Recognition of the ribosomal silencing factor RsfS by a designed minibinder

The target was the ribosomal silencing factor RsfS from an unclassified member of the Lentisphaerota, and the binder was a helical protein of 92 residues. All structures and binding effects described here were predicted by computation, and none was measured.

Target sequence: MDSEAFARRCVEVCEDRKAGDVILFDVRNISVLADFYILCTANSEPHLRAVQDHLHQELAKTGVRPRGREGVAASRWVIVDYGDVLIHVMDPERRDYYRLEELWGQDCILYRSPQDTSSAPVAFGREAARQGSGGGLPRGRKPRAVPEQD

Starting design: SKEIERLLRQVLRLVRDGRRNPKEEKEKRKEAIEKLRKILKLVKEEYGLDFPMVEEELKNPYVGPYPVQEMALSVQKAVFPNIPIEKIMPPR

In silico complex, binder last:
């Protein structure tokens, strides 16, 4: 299974366990760690553990084991490392603080989970295959030329 | 400052090197964390920026090399928002 097909399978597994706002990034041109990143949200420590366990169980059925794991469910940020694919499972607080989708860039997004009406809009354009509508416009964050200092 | 940029590149290189050689991963992670703490101090002194969530994560005993990379990139984007992360990432 090529790494994109594997990454899309990982997305399915995360969604099967109700991980929130799942995003698949193609980072082959900007990352030295992996070909694909997956970002998703787990609402609690038990939920985060359930997502981790589901990934392990389902992918093991095809003979795939992770290279490693960073963090535990109690740390509220776990990375599951499948070599070419890194899966970030974060609680909502860390998800909102780091905004990794803004760090890695909208142009890298291949897929974003549908969200309910109380959530942020569907990701701007699935770049590779399905350019959604979407402004392609930066969010409202503005660059700062000089930080405040005392 | 040029020193903060240099240290950020070193953190990312340490993360990459640890991934390339698992036997060295723990040592490289420890060095990257030390450099990231220095970066946070310098950024506070030169730019007046604080990163309390990053500081809290660095106290977490479960911090690994991948959270260190993402923390460093978050700091870089806040301090140097006009430099794309592609320009600071080391080659594979």

The starting design laid its fourth helix across the target's β-strands. From this helix, Y66, P67 and E70 met a surface that included target W77, I79, D81, L86 and H88. The third helix brought binder M53, V54 and E57 against a helical patch containing target R94, Y97 and Y98. The binder's first helix and C-terminal tail engaged the target loop from I30 to D35. Each mutant was made from, and compared with, the working design, meaning the best design up to that point.

1. Y62N was predicted to be unfavorable for binding. In the binder loop before the fourth helix, Y62 had rested against target V72. Asparagine found no lasting partner, and the binder shifted on the target. The broad aromatic ring probably suited the nonpolar valine better than a small polar amide did. Tyrosine was retained.

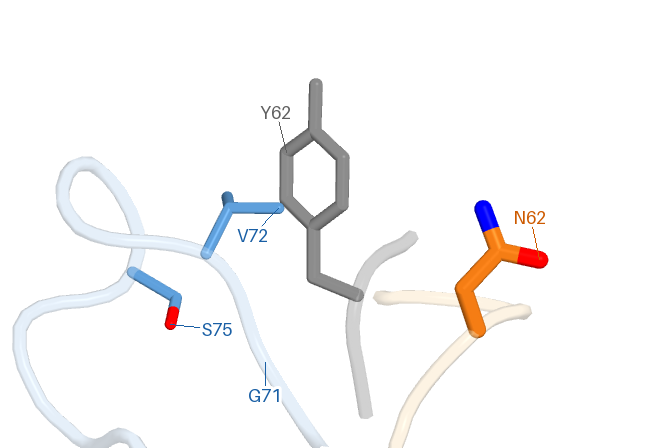
Y62N is shown with the old side chain in gray, the new one in orange, and target G71, V72 and S75 in blue. Here and below, any dashes link polar atoms that lie close in one sampled model; the description keeps to bonds found in a majority of the models.

2. When E57D was applied, binding was expected to strengthen greatly. Binder E57, in the third helix, had lain against target R94 and formed a salt bridge with it. Aspartate, one methylene shorter, preserved both interactions and added a hydrogen bond to target Y98. The binder repositioned, pairing its E56 with target R94 and bringing its N60 and M89 to target S75 and S31, respectively, while its K77 left target L103. The shorter acid seemed to have the reach needed to serve the arginine and the tyrosine together. This mutant became the working design.

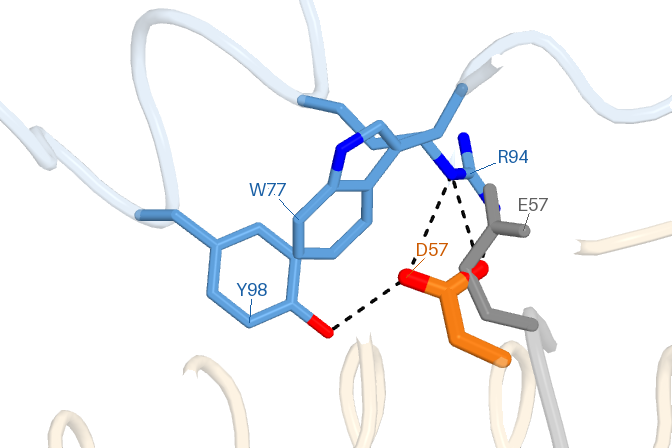
E57D is shown with target W77, R94 and Y98.

3. The M53H mutant gave a loss of predicted affinity. Methionine had extended from the third helix across target E93, R94, Y97 and Y98, whereas histidine reached only R94 and Y97. The binder also moved, and its N60 parted from target S75. A flexible, nonpolar chain probably followed this surface more closely than a rigid, polar ring could. The edit was discarded.

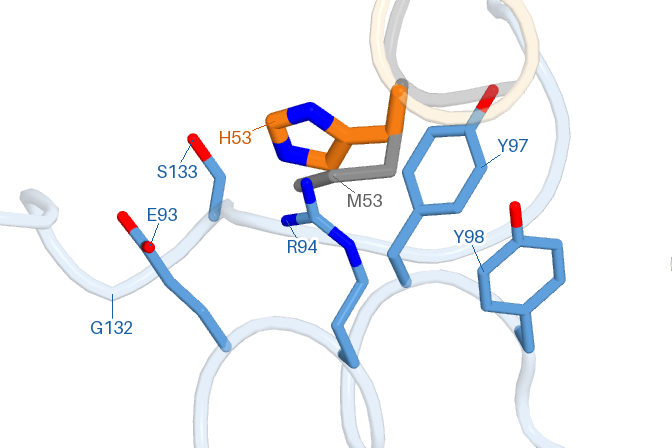
M53H is shown with target residues including E93, R94, Y97 and Y98.

4. Modelling suggested that I85V had little effect on recognition of the target. Isoleucine in the binder's tail had touched target W104, and valine did the same, while binder K77 regained target L103. Either branched hydrophobic residue appeared sufficient beside the tryptophan. The working design kept I85.

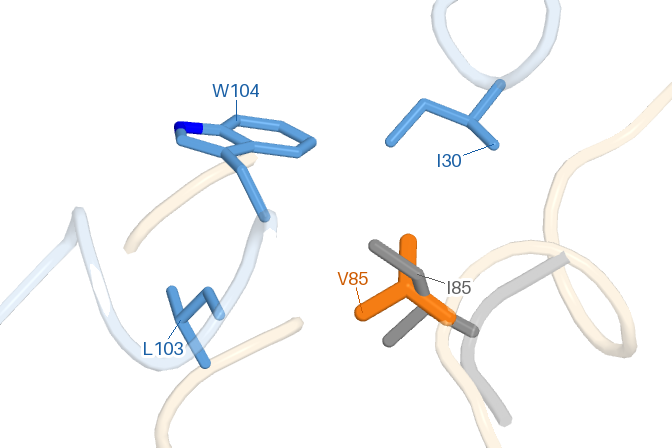
I85V is shown with target I30, L103 and W104.

5. Once P67M was made, the computed interaction with the target was strengthened. Proline, near the start of the fourth helix, had contacted target W77 and I79. Methionine kept these partners and added both packing and a backbone hydrogen bond with target E70. As the binder resettled, its Y66 backbone also bonded to target E70, and its Y62 met target G71 through a hydrogen bond between their backbones. Binder N60 and M89 lost their contacts with target S75 and S31. Proline has no amide hydrogen, so replacing it plausibly freed the helix end to engage the acid, while the longer side chain covered more of the strands. P67M was carried forward.

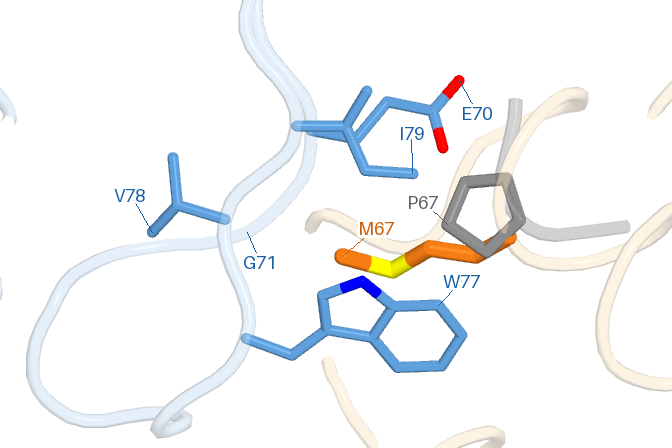
P67M is shown with target E70, G71, W77, V78 and I79.

6. Following P52T, Y66W and E70L, the complex was predicted to be less stable. Binder position 52, in the third helix, only grazed target Y97 before and after. In the fourth helix, W66 kept the hydrogen bonds seen with tyrosine but no longer lay against target I79 and D81, and L70 lost the contact with target L100. The first helix also loosened from target V32 and L33. The larger indole may have displaced that helix, although no edit was tested alone. None was kept.

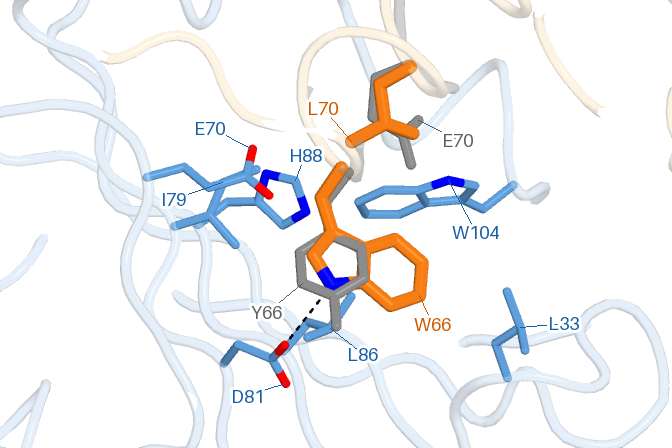
Y66W and E70L are shown with target L33, E70, I79, D81, L86, H88 and W104.

7. The computed effect of M67E was unfavorable for binding. Glutamate still reached target W77 and I79, but it placed a negative charge near target E70, and the backbone hydrogen bond to that residue disappeared. Packing was also lost between binder Y62 and target G71, and between binder E70 and target L100. Repulsion between the acids was the likely cause, suggesting that an available backbone amide was not enough at this position. Methionine stayed.

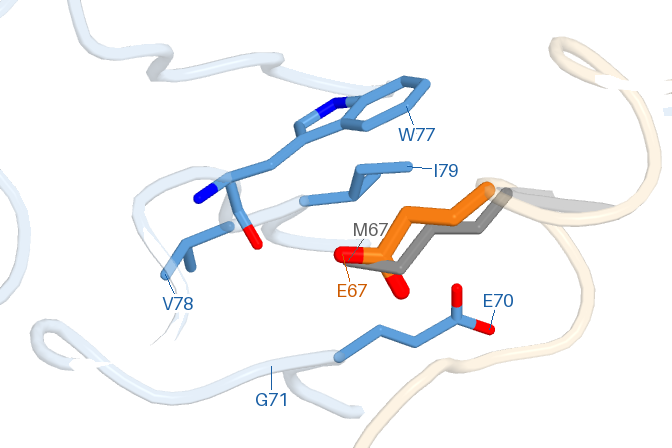
M67E is shown with target E70, G71, W77, V78 and I79.

8. When R19K, E25K and Q69H were applied together, the modelled binding strengthened. In the first helix, K19 kept the packing and hydrogen bond with target L33 and remained near the positive target R67, but lost the salt bridge to target D81 and the bond to the backbone of target G83. In the fourth helix, H69 stayed against target L33 without glutamine's hydrogen bond to target Y37. Position 25, in the second helix, had no persistent contact in either form. Binder M67 gained target V78, while binder Y66 lost target I79 and its bond to D81, and binder E70 left target H88. These changes, mostly losses, did not explain the improvement. Binder E25 had been near target E70 in the starting design, so reversing its charge may have helped at a distance. All three edits entered the working design.

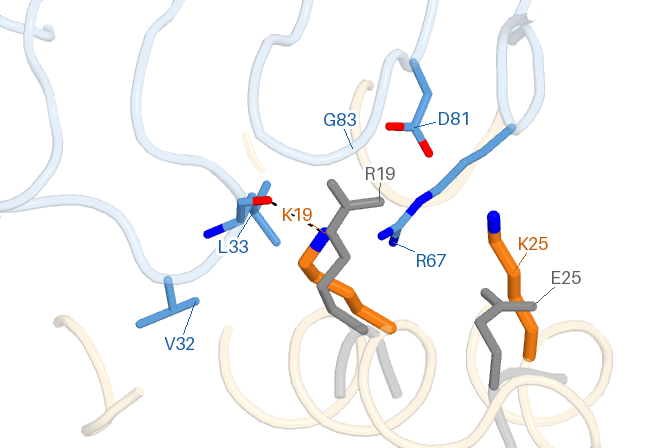
R19K and E25K are shown with target V32, L33, R67, D81 and G83.

9. The mutant combining F51H, I83P and M89Q showed a large loss of predicted affinity. All three edits lay in binder loops. H51 gave up phenylalanine's contact with target P138 and only brushed target Y97, Q89 gave up methionine's contact with target V32, and position 83 remained without a steady partner. The binder shifted, with its H69 leaving target L33 and its R92 leaving target S31 and V32, although its L12 reached target L33 and its K19 engaged target D81 and G83. Lost nonpolar packing and a tail constrained by proline were both plausible causes. The edits were discarded.

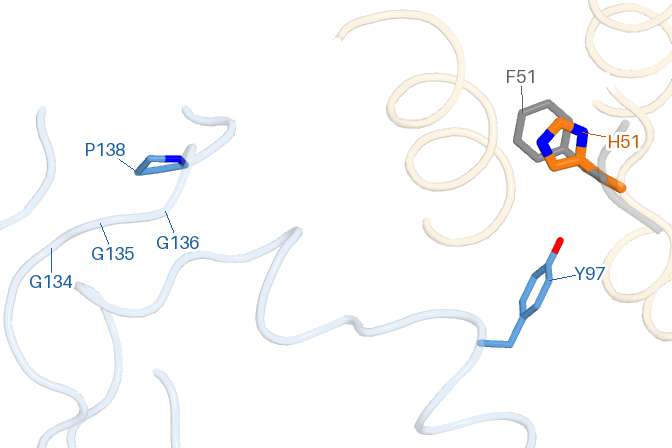
F51H is shown with target Y97, G134, G135, G136 and P138.

10. The model suggested that Y47F left recognition about as it was. In the working design, this second-helix tyrosine had no lasting contact with the target, and phenylalanine made none either. The hydroxyl group apparently contributed little, and Y47 was left in place.

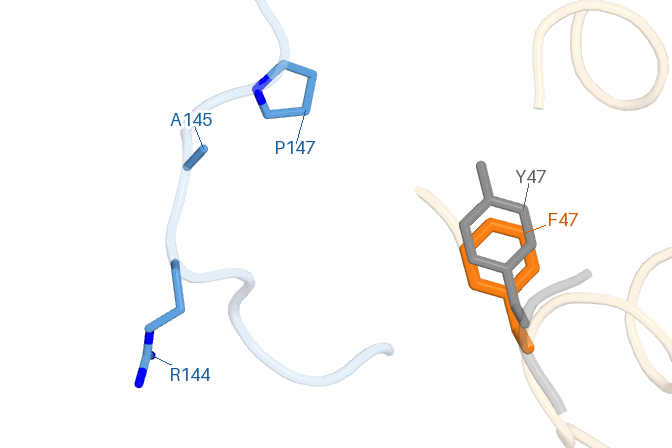
Y47F is shown with target R144, A145 and P147.

11. Once V54I was made, the predicted interaction was preserved at about the level of the working design. Both side chains leaned from the third helix against target Y98. There seemed to be room for the added carbon, but it reached no new partner. Valine was retained.

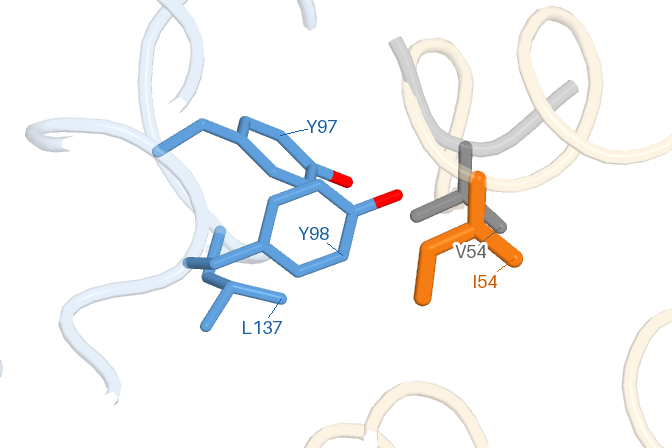
V54I is shown with target Y97, Y98 and L137.

12. Following E56L, the modelled complex was about equally stable. Binder E56, in the third helix, had formed a salt bridge with target R94, which leucine only skimmed. The bridge thus appeared dispensable, perhaps because binder D57 already paired with the same arginine. The edit was not adopted.

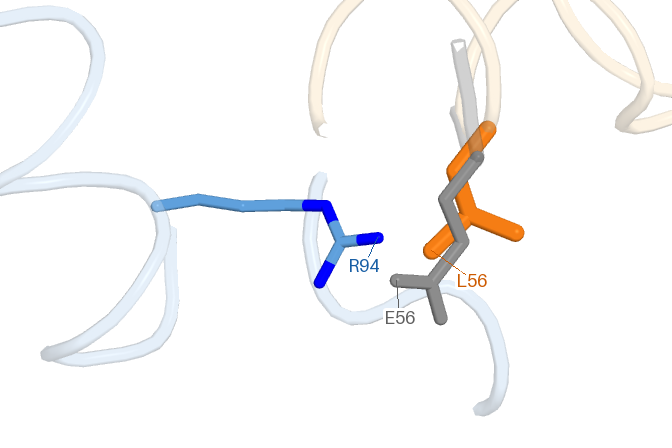
E56L is shown with target R94.

13. D50N, D57N and P65V together were predicted to be unfavorable for binding. Binder N57 kept the hydrogen bond to target Y98 but lost both the salt bridge and the packing with target R94. Binder loop position 50 traded a glancing contact with target P138 for one with target Q149. At the start of the fourth helix, the backbones of V65 and neighboring G64 bonded to target E70. In the altered orientation, binder K19 gained target D81 and G83, while binder M67 and R92 lost target V78 and V32, respectively. Neutralizing position 57 was a plausible cause, though it was not tested separately. The working design stood.

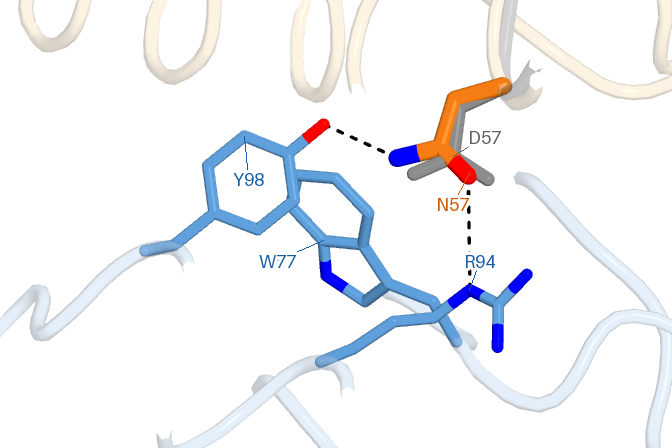
D57N is shown with target W77, R94 and Y98.

14. When G64H, M67W and S74R were applied, binding was expected to weaken. H64, just before the fourth helix, lay against target E70 and I79, where glycine had scarcely reached E70. Within that helix, R74 replaced serine's faint contacts with hydrogen bonds to the backbone of target Y98 and R99 and packing against target L103. Binder W67 kept target W77 and I79, adding S75 and a bond to the W77 backbone, but lost target E70 and V78. The binder moved, breaking the backbone bonds from its Y62 and Y66 to target G71 and E70. The bulky indole may have disturbed the arrangement that arose with P67M, but the other edits could have contributed. None was carried forward.

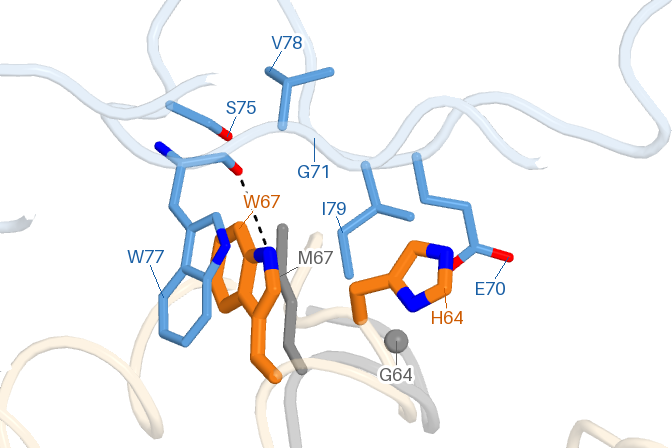
M67W and G64H are shown with target E70, G71, S75, W77, V78 and I79.

15. The E56D mutant roughly matched the working design in predicted affinity. The shorter acid no longer bridged to target R94 and found no other steady partner. As with leucine here, losing the bridge seemed to cost little, and the shortening that had helped at binder position 57 brought no benefit one residue away. Binder E56 remained.

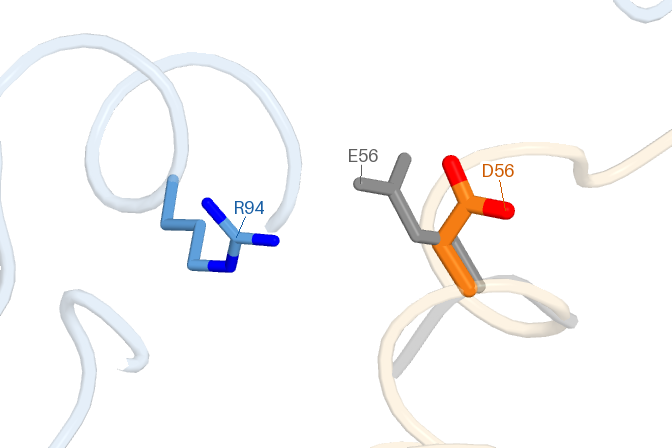
E56D is shown with target R94.

16. Modelling suggested that E45Q did not appreciably affect recognition. Neither the acid nor the amide at this second-helix position made a sustained contact, so the charge probably lay too far from the target to matter. The edit was not kept.

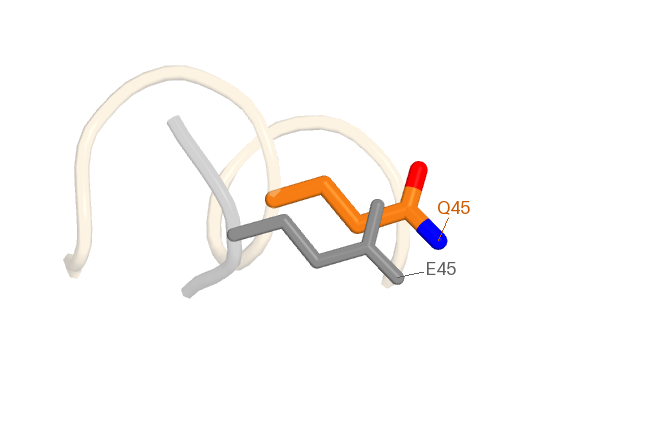
E45Q is shown with no target residue close enough to be drawn.

17. Once D50S, V54W and I83K were made, the computed interaction was severely undermined. In the binder's loops, S50 grazed target V146 instead of P138, and position 83 again had no stable partner. In the third helix, W54 reached target Y97 as well as Y98. The binder shifted, however, and its D57, M67 and E70 lost packing with target R94, V78 and W77, respectively, although its Y66 recovered target I79 and the bond to D81. Tryptophan may have been too large for a site that accepted valine and isoleucine, but its effect was not separated from those of the loop edits. All three were discarded.

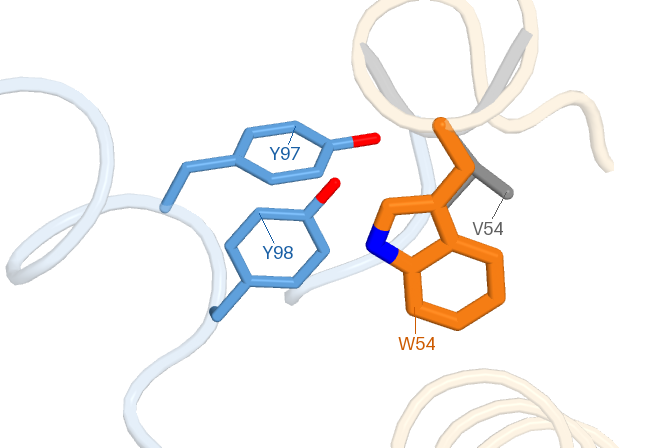
V54W is shown with target Y97 and Y98.

The best design overall was mutant 8, which carried R19K, E25K, E57D, P67M and Q69H. It was predicted to bind far better than the starting design, and its interface was modelled with confidence.

Final design: SKEIERLLRQVLRLVRDGKRNPKEKKEKRKEAIEKLRKILKLVKEEYGLDFPMVEEDLKNPYVGPYMVHEMALSVQKAVFPNIPIEKIMPPR

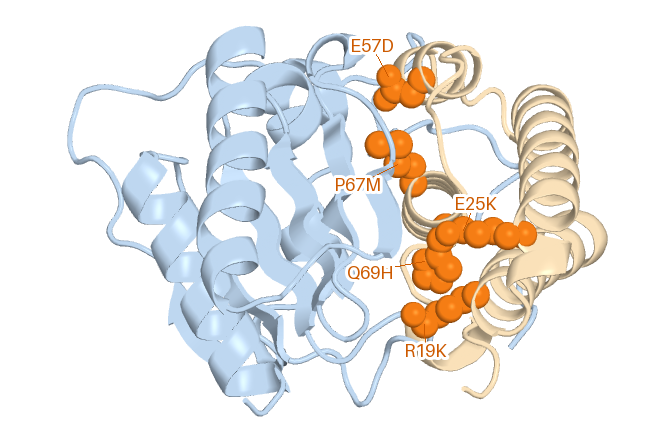
The whole final complex is shown with the target in pale blue, the binder in pale orange, and the side chains that differ from the start as orange spheres.

At the target's helical patch, the predictions favored a short acid at binder position 57, able to pair with target R94 while hydrogen bonding to target Y98. Beside it they favored methionine over histidine at position 53, and accepted valine or isoleucine at 54. Over the target's strands they favored flexible, uncharged methionine at binder position 67, which covered target W77, V78 and I79 and offered its backbone to target E70. Binder Y62 supplied an aromatic ring against target G71 and V72, and binder Y66 supplied another against target L33 and L86. The target loop around V32 and L33 was held by the binder's first helix, H69, M89 and R92, with binder K19, K25 and H69 supported only as a set.

The predictions disfavored an acid at binder position 67 and a small polar residue at 62. With less certainty, because the edits came in groups, they also argued against tryptophan at 54, 66 or 67, loss of the charge at 57, and polar replacements for the binder's nonpolar loop residues. Positions 45, 47, 56 and 85 tolerated the edits tried. Overall, the predictions favored side chains whose length and charge fitted the local surface, and an added hydrogen bond or salt bridge did not by itself ensure a gain.